# Interface substitutions in a minibinder against a putative bacterial restriction endonuclease domain-containing protein

The starting design is an 89-residue minibinder that sits against the strands and neighbouring loops of its target, a putative restriction endonuclease domain-containing protein from bacteria. Every structure and binding outcome here comes from computation, not experiment.

Target: MAEPARKLTFTFAEYLAREQASEAKHEHVNGEIFAMAGGTPEHGLMAVNVASVLRSQLLERRCRVYNSDVRVRIPATGLATYPDVSVVCGGLERDPQDENSILNPVVLVEVLSPNTEAYDRGDKFAHYQAVPSLREYVLVSYQRRRVEVLRRNDDGTWTLHDVRESGVAELSSIGCRLPLDEVYRGVFQECSPAGEA

Starting design: GRKLTARAAKDEDGRRVYQLLDENGNLLAYDNFPLLFPKTETDDTIIQNYEALTKDGKEIFYVKIEYDKATEKATVLAVADTAQDILNQ

Computed backbone of the complex, before any changes:
């Protein structure tokens, strides 16, 4: 006997109503709602470091840097989520059903975690590829000094730029540099003050 | 260590929900939404983390639940106060 069907899907309007009433953040993924985990202090520090470095270089430009409290909506693929850092240049485009969801980031940044890395590299990146304004997707490693920049080419393909150690990630879409020394400032100092190689 | 038990049930729309019961068998909370990761699913079982909401709607906590597809029984494997803590279980 087949088990009765479960109702697992919600419209975006239903998601918004629930999200407005909630003290915790949730993603909406192809009609399904998922609870989000907060990050570790190190995750939060890396996100703030990235946002700060980008903001400091964008003060004289028509760009805004947003933290993880800003929702990004991708109507074409059915995603609503909260990237760790979002950069919008030019005019901000808001979702017609929700003034608090944005549609047009030029850069998105995710700080990886063990439980989300495969998703951030796979299906989440596939969602982000459907954002017409998106030119660079940045992945920040949680366990080592590594930043990956996926840059959209004019023909719709993406090029990976893998930056390690004391290198500098170039975000050419916004004319910014993201030195790994700044991304990871303060992140690993408590692990091995001496002797750890 | 707080101990909870889970009881699989259906809501008005036929959706599977988990009732979370305290040590005395009293209804404390319901599952609200799953966490996207990690989820382990075999032919026989689903193990997944859930955000839980107390029945008065005022408090959130987190549970790891194993659901046996054949028996339709649910088991609480872990309870935590934060989403980060349940991920570490």
């Amino acid at each position: 006997m087949a088990e009765p069907a479960r109702k697992l899907t919600f419209t975006f309007a239903e998601y918004l109503a629930r999200e407005q009433a909630s003290e915790a953040k949730h993603e909406h993924v192809n009609g399904e709602i998922f609870a989000m985990a907060g990050g570790t202090p190190e995750h939060g520090l890396m996100a703030v470091n990235v946002a700060s470095v980008l903001r400091s270089q964008l003060l004289e430009r028509r760009c805004r840097v947003y933290n993880s409290d800003v929702r990004v909506r991708i109507p074409a693929t059915g995603l609503a989520t909260y990237p760790d850092v979002s950069v919008v240049c030019g005019g901000l485009e808001r979702d017609p059903q929700d003034e608090n969801s944005i549609l047009n980031p030029v850069v998105l940044v995710e700080v990886l975690s063990p439980n989300t890395e495969a998703y951030d590299r796979g299906d989440k990146f596939a969602h982000y590829q459907a954002v017409p304004s998106l030119r660079e997707y940045v992945l920040v490693s949680y366990q080592r000094r590594r930043v990956e920049v996926l840059r959209r080419n004019d023909d719709g393909t993406w090029t990976l730029h893998d930056v390690r150690e004391s290198g500098v990630a170039e975000l050419s879409s916004i004319g910014c540099r993201l030195p790994l020394d700044e991304v990871y400032r303060g992140v690993f100092q408590e692990c091995s003050p001496a002797g750890e190689a | 260590g707080r101990k909870l038990t889970a009881r699989a049930a259906k809501d008005e729309d036929g959706r599977r929900v988990y009732q979370l019961l305290d040590e005395n068998g009293n209804l404390l909370a319901y599952d609200n939404f799953p966490l996207l990761f990690p989820k382990t699913e075999t032919d026989d079982t689903i193990i997944q983390n859930y955000e839980a909401l107390t029945k008065d709607g005022k408090e959130i906590f987190y549970v790891k639940i194993e659901y046996d597809k054949a028996t339709e029984k649910a088991t609480v494997l872990a309870v935590a106060d934060t989403a980060q803590d349940i991920l570490n279980q």

Binder Phe33 rests among target Phe10, Arg18, His26 and Ile33, while binder Pro34 forms a main-chain hydrogen bond with target Ala35. The binder loop that follows covers target Phe34, Ala35 and Tyr119, and the binder helix meets target Ala37. Each mutant is built on, and compared with, the best design so far, called the incumbent. Substitutions always refer to the binder.

## The central loop and the interface margins

L36F enlarges a loop leucine that lies against target Phe34 and Tyr119. Under this substitution, predicted affinity moves downward. Phenylalanine keeps both partners, but binder Phe33 loses target Arg18, suggesting that the ring disturbs nearby packing.

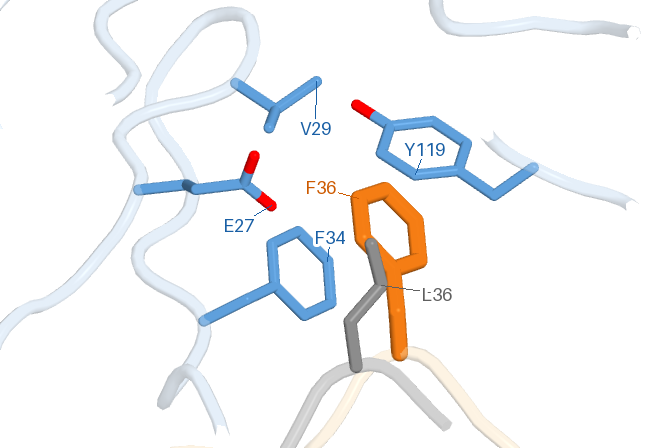
L36F beside target Glu27, Val29, Phe34 and Tyr119, with the old side chain gray, the new one orange and target residues blue. Throughout, dashed lines are the polar contacts of just the one model drawn; the discussion ignores those that don't recur across predictions.

L87M replaces a helix leucine in contact with target Ala37 and Asn115. The expected effect on affinity is detrimental. Methionine reaches the same residues and binder Phe37 gains target Thr116, so the contacts do not explain the decline.

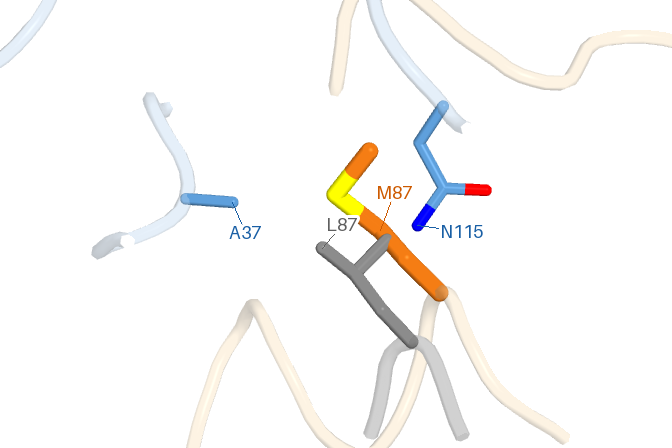
L87M with target Ala37 and Asn115.

L36W puts tryptophan where leucine meets target Phe34 and Tyr119. Following this change, the modelled complex is far less stable. The binder cannot be placed reliably, leaving its contacts unknown. Taken with L36F, this suggests that the site accommodates rigid aromatic bulk poorly.

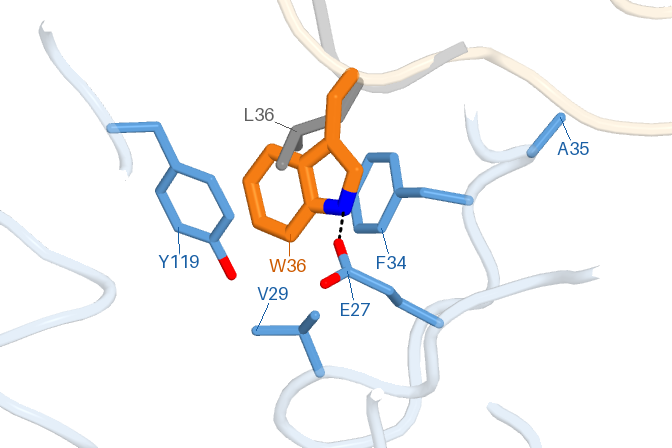
L36W with target Glu27, Val29, Phe34, Ala35 and Tyr119.

G14I adds a branched side chain to a strand glycine with no consistent target contact. Computed affinity falls. Isoleucine only grazes target Arg6 and Leu8, the binder shifts, and its Val17 meets target Pro4. Glycine may permit a backbone shape that isoleucine resists.

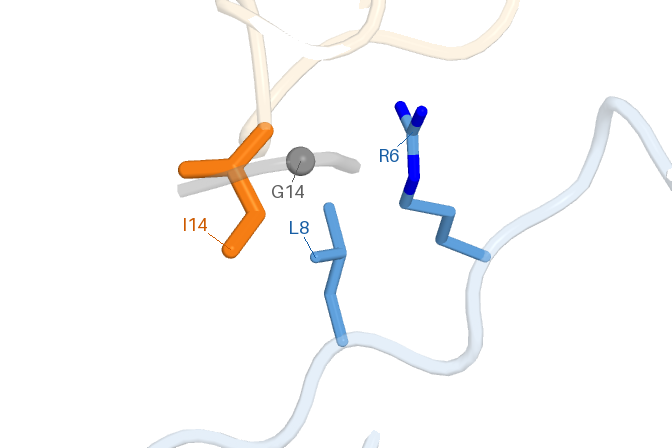
G14I with target Arg6 and Leu8.

L36R introduces a positive charge in place of the leucine beside target Phe34 and Tyr119. The predicted effect on affinity is beneficial, and this mutant becomes the incumbent. Arginine retains both contacts, reaches target Val29 and hydrogen-bonds to target Tyr119. Elsewhere, binder Asp11 and Val17 gain target Leu8. Arginine's flexible stem probably packs as leucine does, while its tip adds polar bonding.

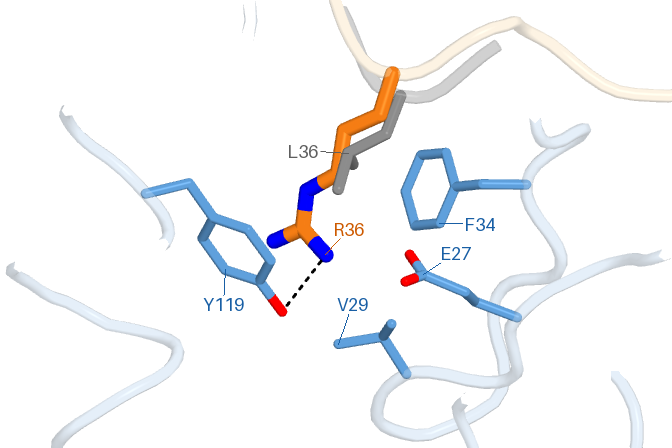
L36R with target Glu27, Val29, Phe34 and Tyr119.

K55P places proline at a loop lysine that has no regular target partner. The resulting complex is predicted to be about equally stable, and the incumbent stays. Proline finds no partner either, consistent with a position that contributes little.

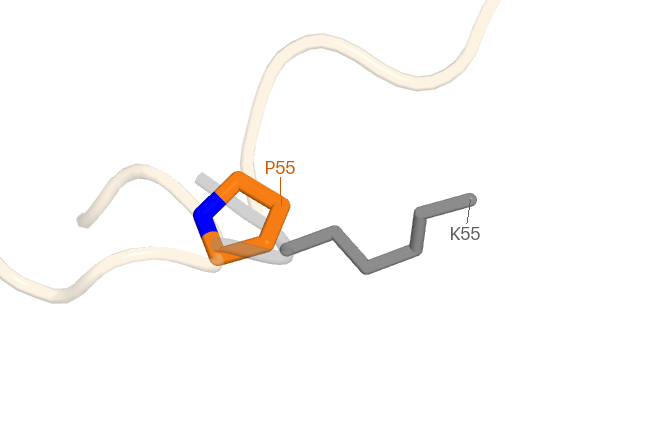
K55P, with no target residue near enough to show.

## The helix and the region around target Arg6 and Arg18

A83Y replaces a small helix residue resting on target Ala37. Under this substitution, modelled affinity drops sharply. Tyrosine touches target Met36 and Ala37, but the binder moves, losing its Asp11 and Val17 contacts with target Leu8 and its Phe33 contact with target Phe34. The ring likely levers other parts of the interface apart.

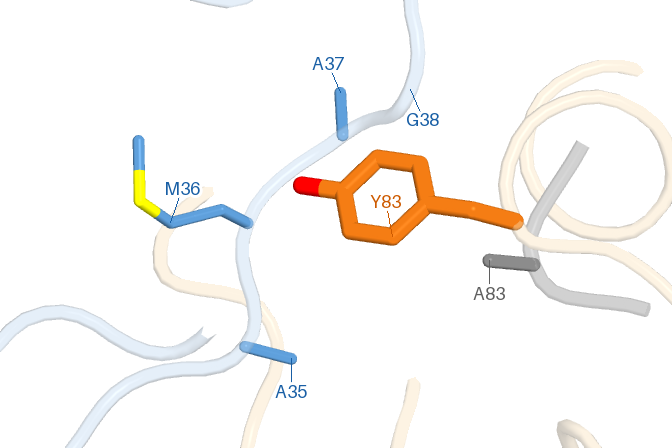
A83Y with target Ala35, Met36, Ala37 and Gly38.

A29D puts a negative charge on a loop position whose alanine makes no persistent target contact. The computed effect on affinity is favorable, and A29D joins L36R in the incumbent. Aspartate forms a salt bridge with target Arg6. Binder Asp31 also pairs with target Arg18, and binder Arg15 hydrogen-bonds to target Thr9. These polar gains apparently outweigh the loss of some other contacts with target Arg6 and His26.

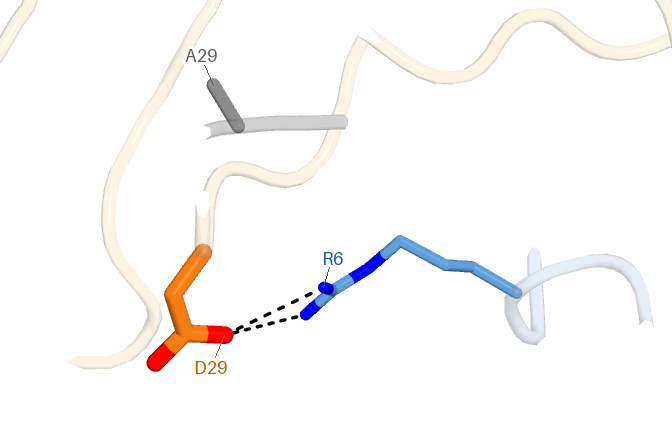
A29D with target Arg6, the old binder overlaid on the new pose.

L53V shortens a strand leucine that brushes target Arg18, Ser22 and His26. Following the change, the modelled complex is about as stable as before, and leucine is retained. Valine skims only target Arg18, which binder Phe33 now also contacts. The small losses and the gain may cancel.

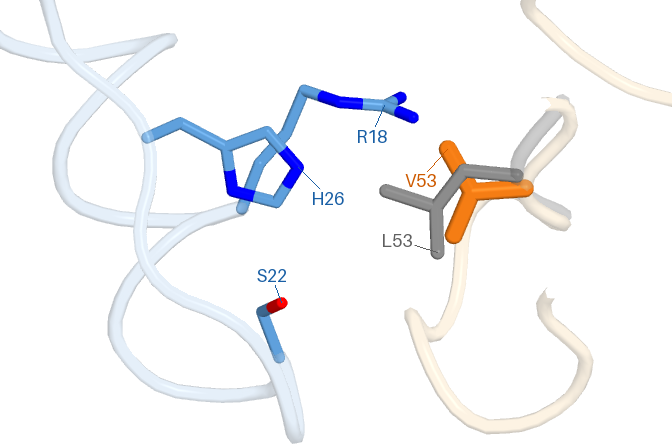
L53V with target Arg18, Ser22 and His26.

K55Q removes the charge from a lysine that now lightly touches target Arg18. Predicted affinity is essentially unmoved, and the substitution is not kept. Glutamine has only glancing contact with target Arg6 and Arg18. As with proline, the position appears tolerant.

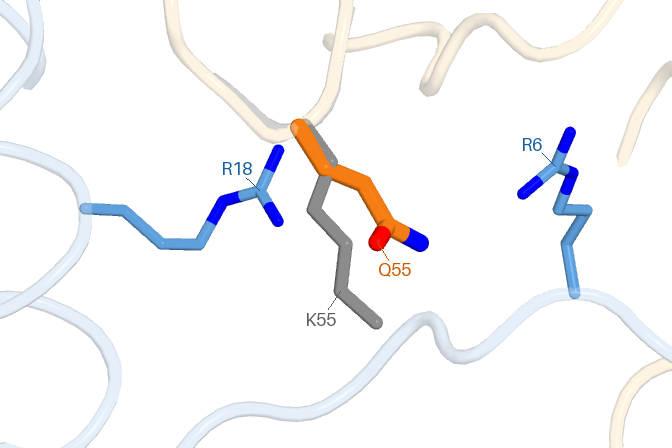
K55Q with target Arg6 and Arg18.

D29I exchanges the aspartate paired with target Arg6 for a hydrophobic residue. The expected effect on affinity is detrimental. Isoleucine makes no lasting contact, and binder Gly57 loses a main-chain hydrogen bond to target Glu23. Both alanine and isoleucine trail aspartate, pointing to charge pairing as the useful feature.

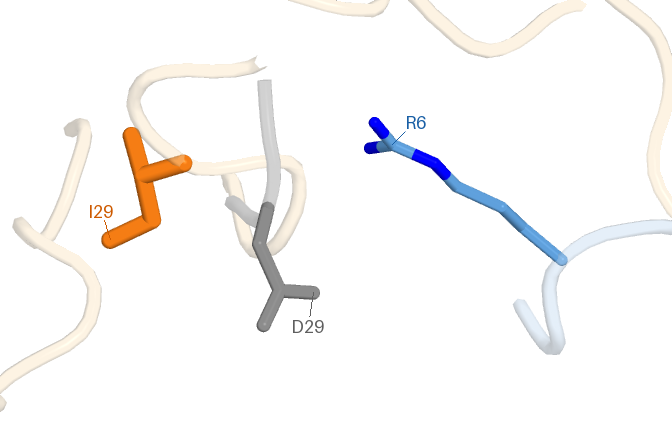
D29I with target Arg6.

A83E lengthens and charges the helix alanine that meets target Ala37. Following this substitution, the complex is predicted to be much less stable. Glutamate keeps that contact and hydrogen-bonds to the backbone of target Gly38. However, binder Asp29 loses its salt bridge, and binder Leu35 leaves target Met36 and Ala37. Since tyrosine also fares badly, limited space is the likely cause.

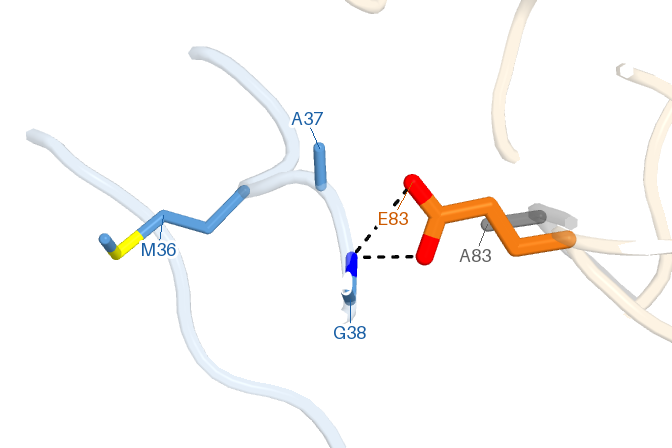
A83E with target Met36, Ala37 and Gly38.

## The target surface from Ala21 to Glu27

R36L restores leucine in place of the arginine, which now forms a salt bridge with target Glu27 besides contacting target Phe34 and Tyr119. Under this reversion, computed affinity falls steeply. Leucine still lies against both rings but cannot supply the salt bridge or the hydrogen bond to the tyrosine. Binder Asp29 also parts from target Arg6. Arginine's polar tip thus appears to help hold the wider interface in place.

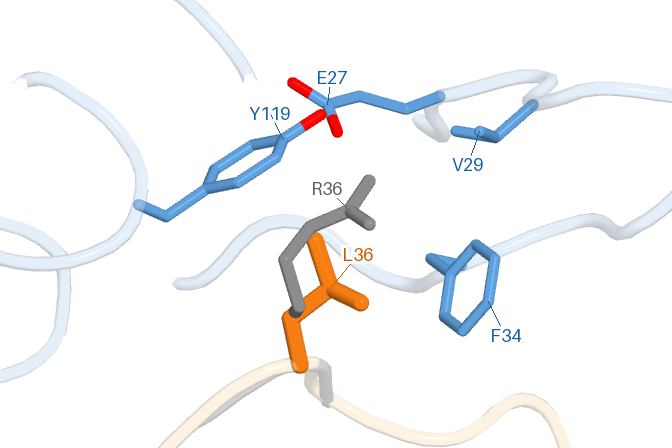
R36L with target Glu27, Val29, Phe34 and Tyr119.

G57Y adds a ring to the loop glycine whose backbone bonds to that of target Glu23. The predicted effect on affinity is unfavorable. Tyrosine lies against target Arg18, Ala21 and Ser22, but the hydrogen bond disappears. The added packing probably cannot replace the close backbone approach that glycine allows.

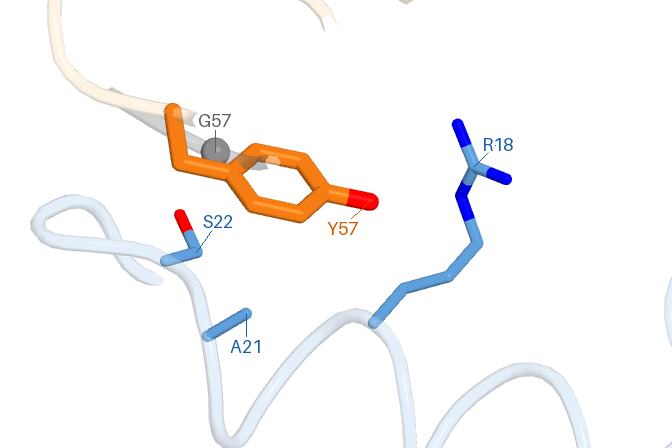
G57Y with target Arg18, Ala21 and Ser22.

L53I moves the branch point of the leucine at the fringe of target Arg18, Ser22 and His26. Following this change, the modelled complex is more stable, and the mutant becomes the incumbent. Isoleucine makes the same faint contacts, while binder Phe33 gains target Arg18 and binder Lys58 gains target Glu23. L53V produces the same Phe33 contact without benefit, so that alone is insufficient. Isoleucine may combine valine's preference for strands with leucine's size, though the contacts do not settle the matter.

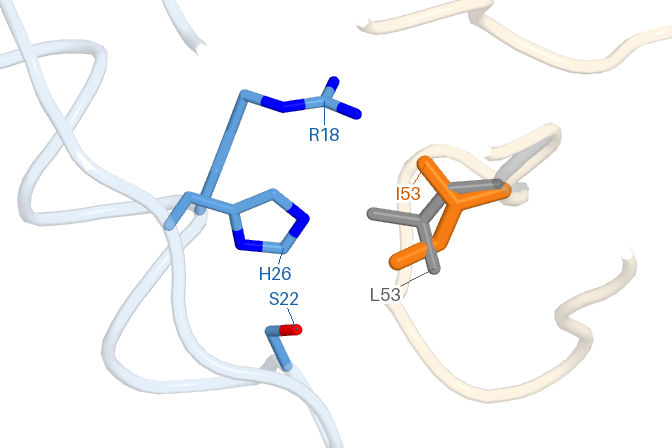
L53I with target Arg18, Ser22 and His26.

## The interface as a whole

The best design carries A29D, L36R and L53I. It is predicted to bind far better than the starting design, and its interface is modelled with confidence.

Final design: GRKLTARAAKDEDGRRVYQLLDENGNLLDYDNFPLRFPKTETDDTIIQNYEAITKDGKEIFYVKIEYDKATEKATVLAVADTAQDILNQ

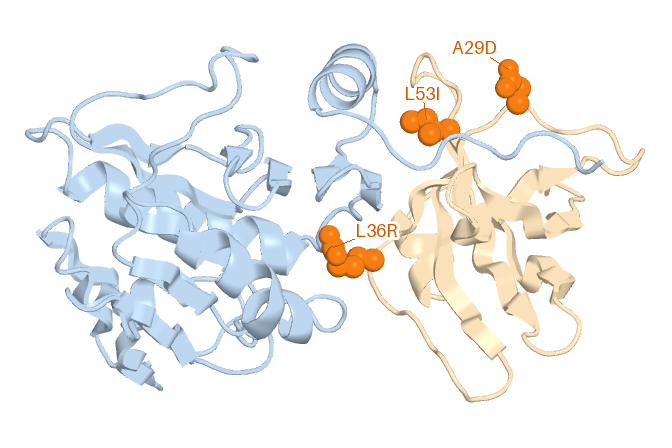
The final complex, with the target pale blue, the binder pale orange and side chains that differ from the start as orange spheres.

The predictions favor a hydrophobic centre flanked by matched charges. Binder Phe33, Pro34, Leu35 and Phe37 supply the central packing, and binder Glu51 hydrogen-bonds to target His26, although none of these is tested by substitution. Binder position 36 does best with arginine, which spans target Glu27, Phe34 and Tyr119, and position 29 with aspartate facing target Arg6. Elsewhere on the binder, the models prefer isoleucine at 53, leucine at 87, alanine at 83 and glycine at 14 and 57, while position 55 tolerates both replacements tried. They disfavor aromatic rings at 36, hydrophobic residues in place of the two introduced charges, and added bulk at 14, 57 or 83, even where it creates new local contacts.